The binder covers a surface of the Methanobrevibacter signal recognition particle 19 kDa protein that is built from loops, parts of helices and a little strand. Lysines and arginines are scattered across it, and one loop presents a tyrosine, a proline and a tryptophan. The binder, a 77-residue minibinder, meets this surface mainly with its second and third helices.

Target sequence: MITVWPQYLDKNLSLNEGRKVSKEIAVEEPKLQDIEKALKRLNLPYSTQKERSYPGKWYEKSGRILVESDKPKLELLKEISLKLQEIKQ

Starting binder: HIITLQELLDLIERVRNDFKEISGMMSRVYDSVIRFFEENPDLSPEEDQKIIRSLYDDVKEFYEDEKEFERDKLLNQ

Predicted structure:
């Protein structure tokens, strides 16, 4: 299982704040629902934990998603982020 | 198993020390946790433990995730 935090894909966060993909492929304020749509279109099994908080924003319950994949973590994140850009376009 | 506030703070500090790129963020997390419990002294023991345990679990998962990104960097050298 690979943990996907919305903050990993957020264009408004710096690398110091936890963004893991380049700003060119990141998206504005990714929501759990958007990430779920992307995963469905990628045909990747997932489960959602809505009551989890990213440490840098622990006051908020942004949630996180557990993805079933054997891909390298960074490759998976890039794939999800690119799909999100397609969906939000 | 009871997780103390000090155990949570120690884990946050460990992440801060191990990953320089995000050390500023982790310092802010450390301080905000202290401030939260200082500003909310009337929480019940059950409420305290729920918050501490939840954040500890989230930070622990985050720590493992950050270690994996570092491993990927070493493999790409």
């Amino acid at each position: 299982m690979i943990t996907v935090w919305p903050q990993y894909l957020d264009k408004n966060l710096s690398l110091n704040e936890g963004r893991k993909v380049s700003k060119e492929i990141a998206v504005e304020e990714p929501k759990l629902q958007d990430i779920e749509k992307a995963l469905k279109r990628l045909n990747l099994p997932y489960s959602t934990q809505k009551e989890r908080s990213y440490p840098g924003k622990w006051y908020e319950k942004s949630g996180r998603i557990l993805v079933e994949s054997d891909k390298p973590k960074l490759e998976l994140l890039k794939e999800i982020s690119l799909k999100l850009q397609e969906i939000k376009q | 198993h009871i997780i103390t506030l000090q155990e949570l703070l120690d884990l946050i500090e460990r992440v801060r020390n191990d990953f320089k790129e995000i050390s500023g963020m982790m310092s802010r997390v450390y301080d905000s946790v202290i401030r939260f419990f200082e500003e909310n002294p009337d929480l019940s023991p059950e409420e305290d433990q729920k918050i501490i345990r939840s954040l500890y679990d989230d930070v622990k998962e985050f720590y493992e995730d950050e270690k994996e990104f570092e491993r990927d960097k070493l493999l790409n050298q």

All structures and outcomes here are computed by structure prediction, and none comes from an assay. Each design is made from, and compared with, the best so far, called the working design.

Variant E61D behaves as an improved binder in the prediction. On helix 3, E61 lies against target R64 and forms a salt bridge with it. Aspartate keeps that arrangement and also pairs with target R52, so the shorter side chain seems to place its charge where the arginines can share it. The change is kept.

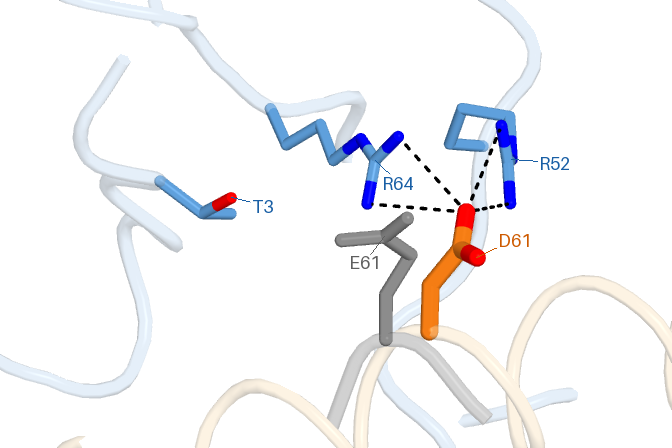
E61D beside target T3, R52 and R64, with the old side chain gray, the new one orange and target residues blue. Dashes in these pictures mark polar contacts in a single prediction; only those that persist from model to model count as bonds in the text.

What I22N does to predicted binding is weaken it. In the loop before helix 2, isoleucine only grazes target L15 and N16. Asparagine grazes target K20 instead, and binder D65 loses its hydrogen bond to target Y8. A nonpolar residue may help position this loop, and I22 stays.

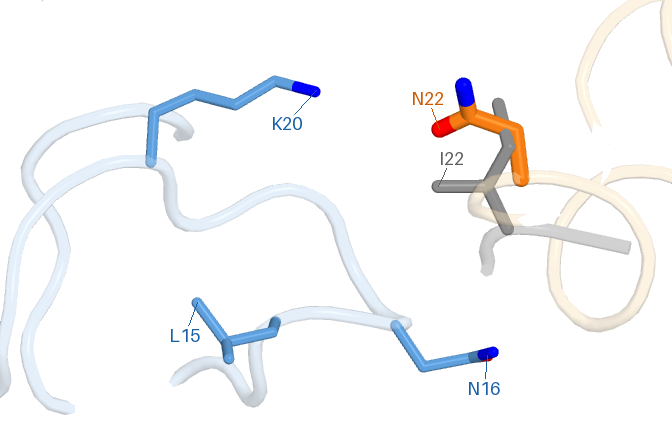
I22N with target L15, N16 and K20.

The computed outcome of V29I with D58R is a large loss of binding, and the binder can no longer be placed reliably. V29, on helix 2, makes only slight contact, whereas D58, on helix 3, pairs with target R52 and hydrogen-bonds to the backbone of target S53. Repulsion between arginines is a plausible cause, although V29I may contribute. Neither is kept.

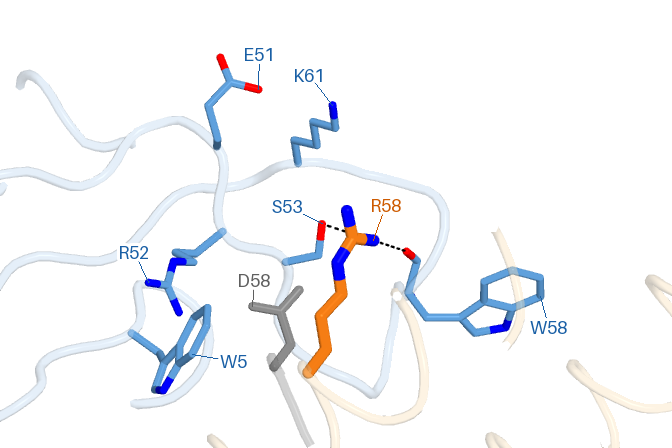
D58R among target W5, R52, S53 and W58.

Variant V29T is predicted to bind about as well as the working design. Valine skims target P55, G56 and W58, while the similarly shaped threonine rests on P55 and hydrogen-bonds to its backbone. The new bond may only repay the cost of taking a hydroxyl out of water. V29 remains.

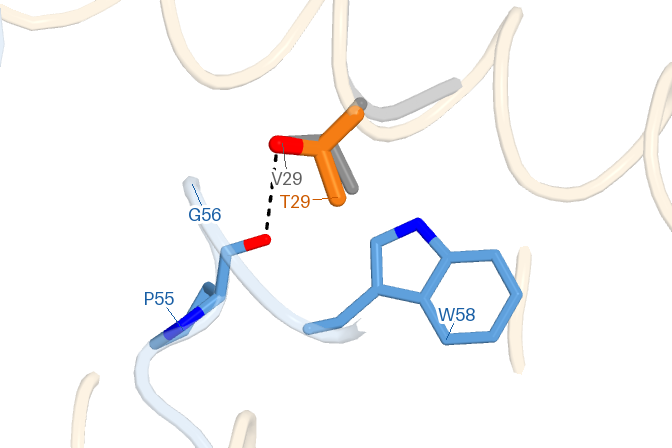
V29T with target P55, G56 and W58.

What D58N does in the model is weaken binding. Asparagine retains the hydrogen bond to the target S53 backbone but gives up the salt bridge to target R52, and binder D65 switches from target K73 to R64. Because the two side chains are nearly the same size, the loss suggests that the charge itself matters. D58 is retained.

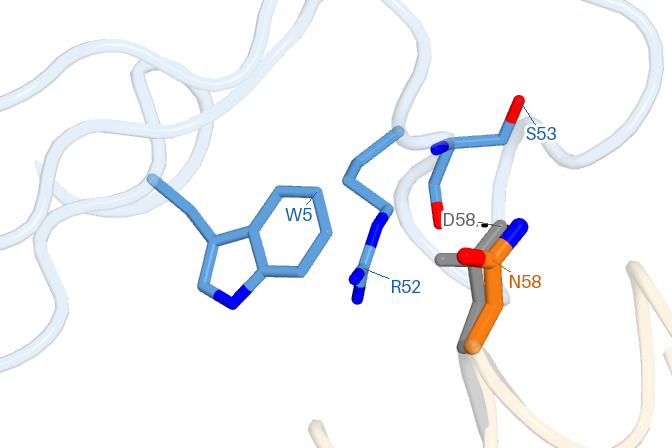
D58N with target W5, R52 and S53.

The outcome of E21Y with F36Y is a predicted gain in binding. Loop residue 21 trades contact with target L15 for a hydrogen bond to target K20, while on helix 2 either ring at position 36 lies against target W58. The gain cannot be assigned to one tyrosine, and both enter the working design.

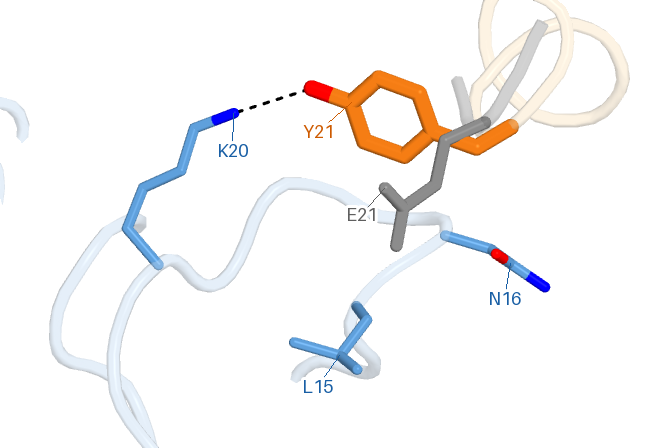
E21Y with target L15, N16 and K20.

Variant L55I is modelled as an improved binder. Both isomers reach from helix 3 to target W58, and farther along the helix E68 now settles against target K73. Branching nearer the backbone may adjust how the helix sits, though the local contacts show no clear reason. I55 is carried forward.

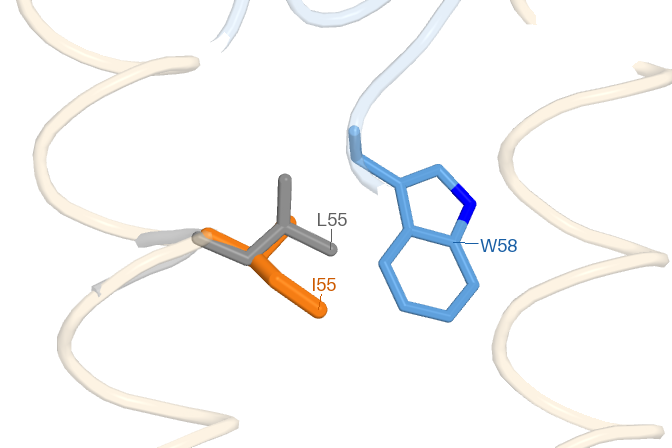
L55I beside target W58.

F69E leaves predicted binding essentially as it is. On helix 3, phenylalanine nestles among target Y8, K20, K73, L74 and L77. Glutamate abandons most of that packing but forms salt bridges with the lysines, while binder D65 loses its bonds to target Y8 and K73. Charge pairing appears to offset the losses. The working design keeps F69.

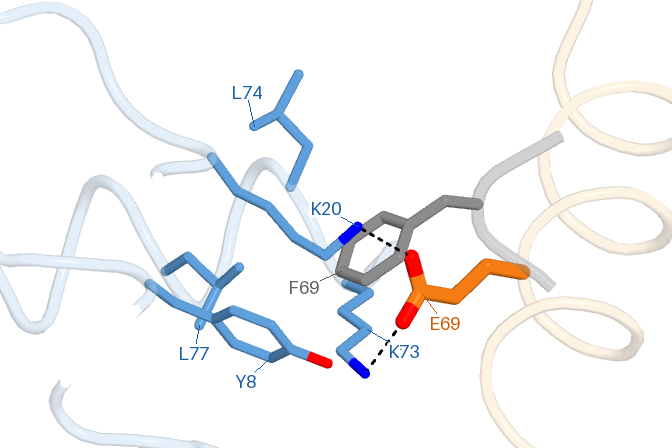
F69E among target Y8, K20, K73, L74 and L77.

The modelled outcome of I22W is a large loss of binding. Tryptophan presses on target N16 and G18, which isoleucine only brushes, but binder Y21 leaves target K20 for L15 and N16. Binder M25 and V29 also lose target E17 and G56, respectively. The bulky ring probably displaces its neighbours, and it is dropped.

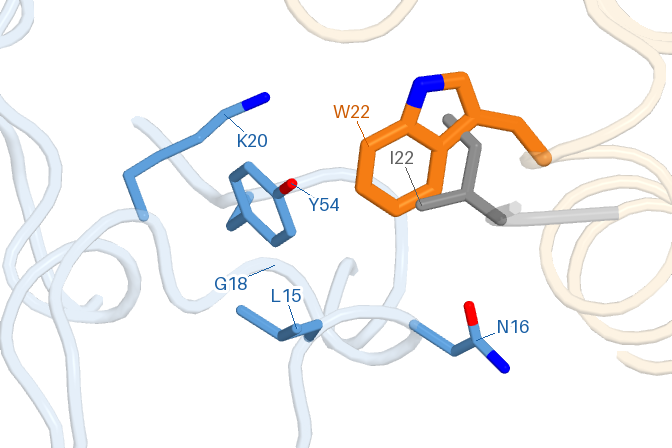
I22W with target L15, N16, G18 and K20.

The variant carrying E66Q and D72E behaves as a better binder in the prediction. On helix 3, Q66 replaces a salt bridge to target K20 with hydrogen bonds to target Y8 and K20. Where D72 scarcely reaches target K73, the longer E72 lies against target P72 and K73 and hydrogen-bonds to the latter's backbone. Either change could supply the gain, and both are kept.

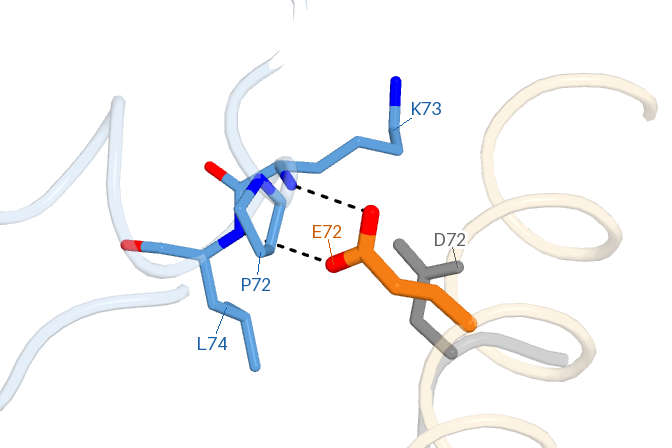
D72E with target P72, K73 and L74.

What I22L does to computed binding is leave it about the same. Leucine, like isoleucine, lightly touches target L15, N16 and G18, and a new salt bridge from binder R28 to target E17 brings no clear benefit. The position seems to suit a medium-sized aliphatic residue. I22 stays.

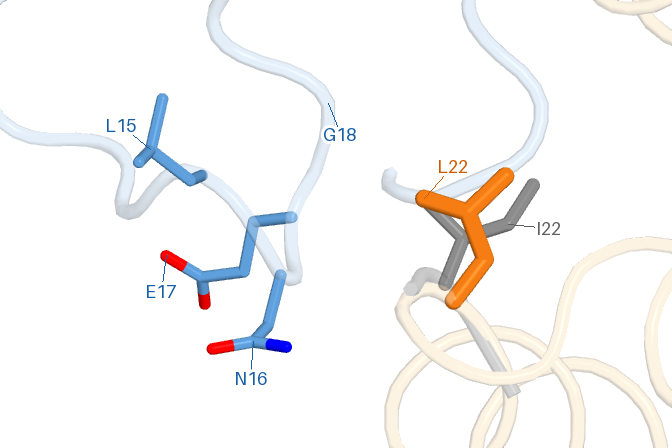
I22L with target L15, N16, E17 and G18.

The outcome of F69Q with E72R is a large predicted loss of binding. Of the ring's target partners, Q69 retains only K73, and R72 loses the hold on target P72 and K73. Glutamine lacks the charge that seemed to compensate in F69E, and arginine brings positive charge near a lysine, so both may contribute. Both are discarded.

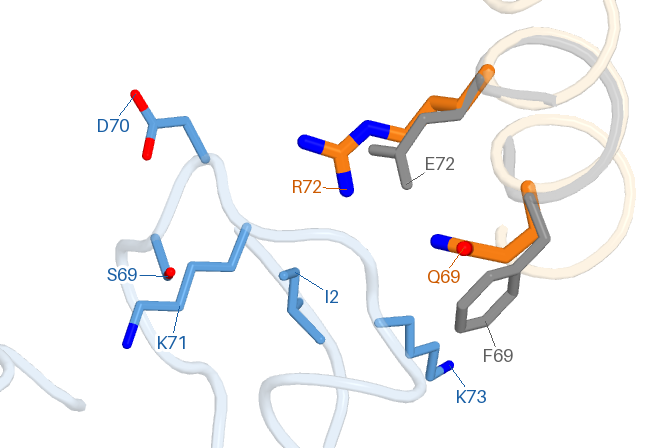
F69Q and E72R near target I2, S69, D70, K71 and K73, with the old binder laid onto the new pose.

The variant with R28F and F62D is modelled as a severely compromised binder. On helix 2, residue 28 exchanges a glancing contact with target E17 for packing against target Y59. On helix 3, F62 covers target Y54 and P55, but aspartate reaches only the proline. Putting a charge on this nonpolar patch is probably costly, though R28F cannot be excluded. Neither is kept.

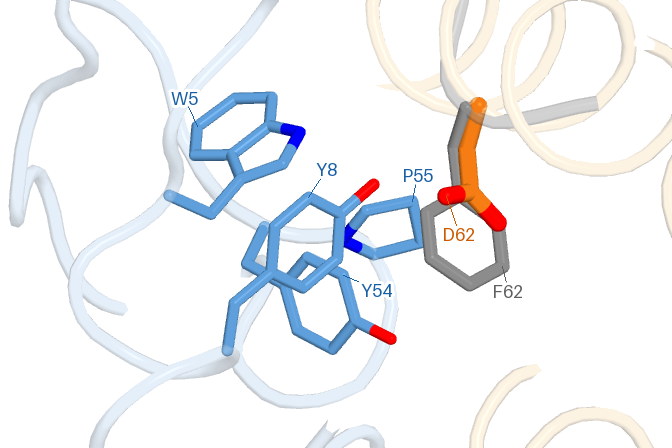
F62D with target W5, Y8, Y54 and P55.

What S32V and Q66E together do to predicted binding is weaken it greatly. On helix 2, valine touches target W58 but cannot make serine's hydrogen bond to it, and binder V33 loses contact with that ring. E66 regains the salt bridge to target K20 but loses the bond to target Y8. Either missing hydrogen bond may matter, and S32 and Q66 remain.

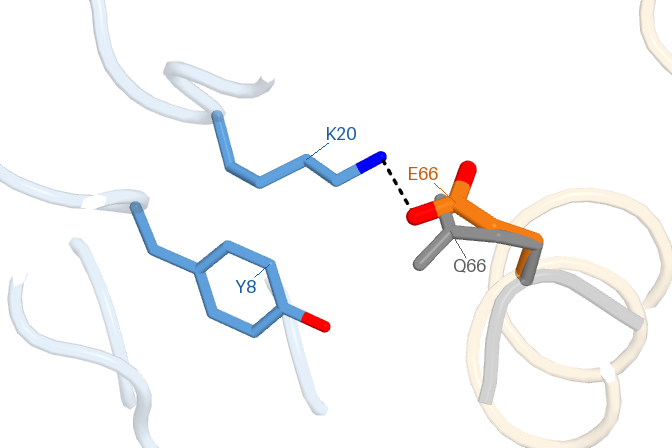
Q66E with target Y8 and K20.

The computed outcome of V33M with E68Q is a loss of binding. Methionine still meets target W58, and glutamine still lies along target K73 but without the salt bridge. The lost charge is the more visible explanation, although the longer side chain at 33 may also fit less well. The working design is unchanged.

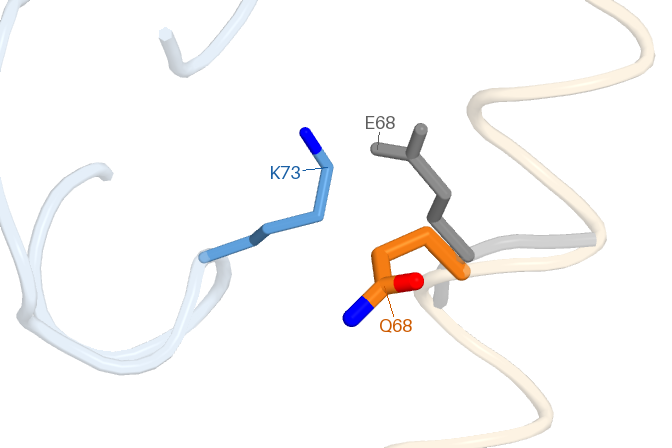
E68Q beside target K73.

The variant with M25Y and F62K behaves as a far poorer binder in the prediction, which yields no trustworthy arrangement of the complex. In the working design, M25 on helix 2 contacts target E17, Y54 and G56, while F62 meets target Y54 and P55. Added bulk at one position, charge at the other, or both may spoil this shared packing. Neither change is adopted.

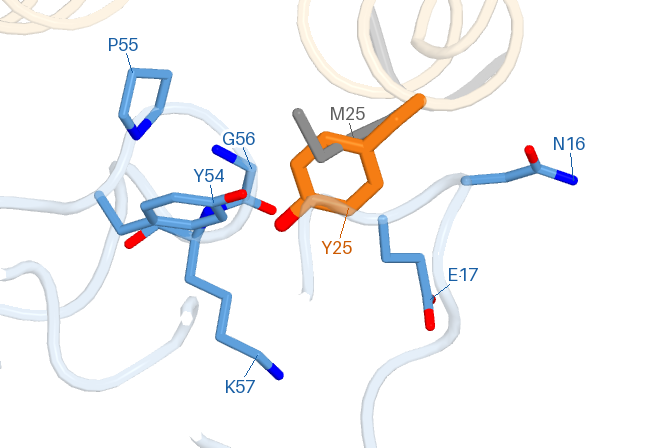
M25Y near target E17, Y54, P55 and G56, with the variant laid onto the earlier design's pose.

D57P weakens predicted binding. The backbone of D57 hydrogen-bonds to target R52, whereas proline hardly touches it, and binder S54 loses its hydrogen bond to target K61. Proline lacks the amide hydrogen that a regular helix needs and probably distorts helix 3. D57 stays.

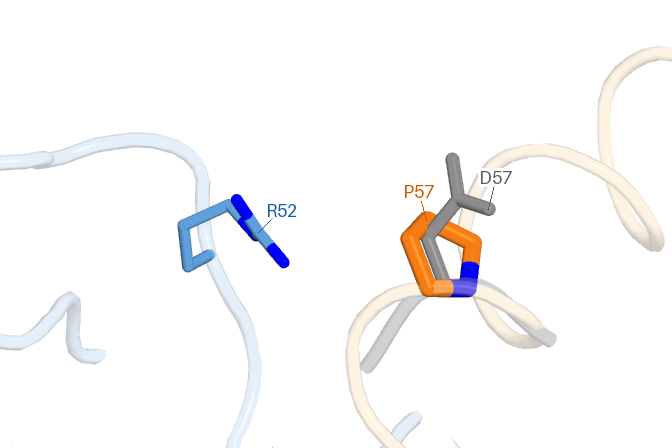
D57P beside target R52.

The outcome of I22Q is a predicted loss of binding. Slight contacts shift from target L15, N16 and G18 to N16 and K20, and binder Y21 loses its hydrogen bond to that lysine. Like asparagine, glutamine seems to support the loop less well than an aliphatic residue, and it is not kept.

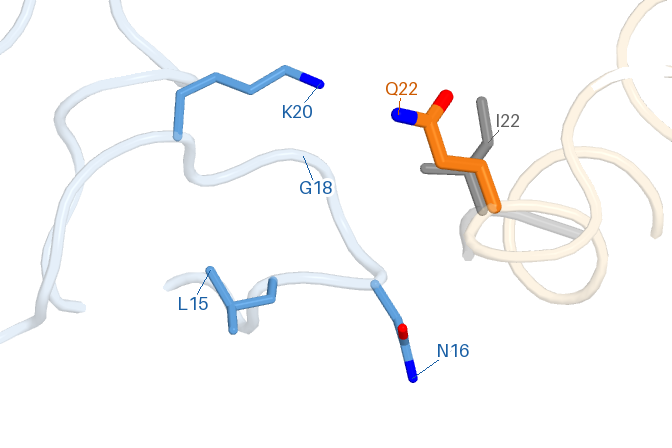
I22Q with target L15, N16, G18 and K20.

The best design overall carries E21Y, F36Y, L55I, E61D, E66Q and D72E. It is predicted to bind far better than the start, and its interface is modelled with confidence.

Final binder: HIITLQELLDLIERVRNDFKYISGMMSRVYDSVIRYFEENPDLSPEEDQKIIRSIYDDVKDFYEDQKEFEREKLLNQ

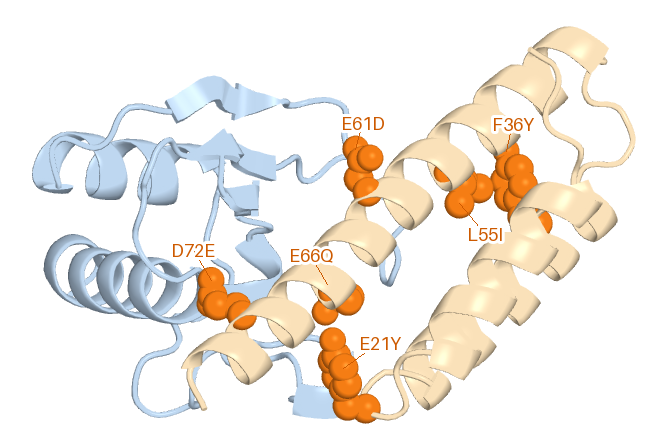
The whole final complex, with the target pale blue, the binder pale orange and side chains that differ from the start shown as orange spheres.

Against this target, the predictions favor acidic side chains along helix 3: aspartate at 58 and 61 for target R52 and R64, with D65, E68 and E72 gathered around target K73. The evidence is most direct at 58 and 61, which are each changed alone. Position 69 accepts either an aromatic ring or an acid, and the best design meets target K20 with neutral hydrogen-bonding groups, Y21 and Q66.

Over the target loop from Y54 to W58, the favored surface is mostly nonpolar. Binder M25, V59 and F62 cover target Y54 and P55, while binder V33, Y36 and I55 surround target W58, to which binder S32 adds a hydrogen bond. Position 22 does best with isoleucine or leucine despite its slight contact.

The predictions disfavor an amide or a bulky ring at 22, removal of the charge at 58, and proline at 57. With less certainty, because the changes come in pairs, they also disfavor a charged residue at 62 and arginine at 58 or 72.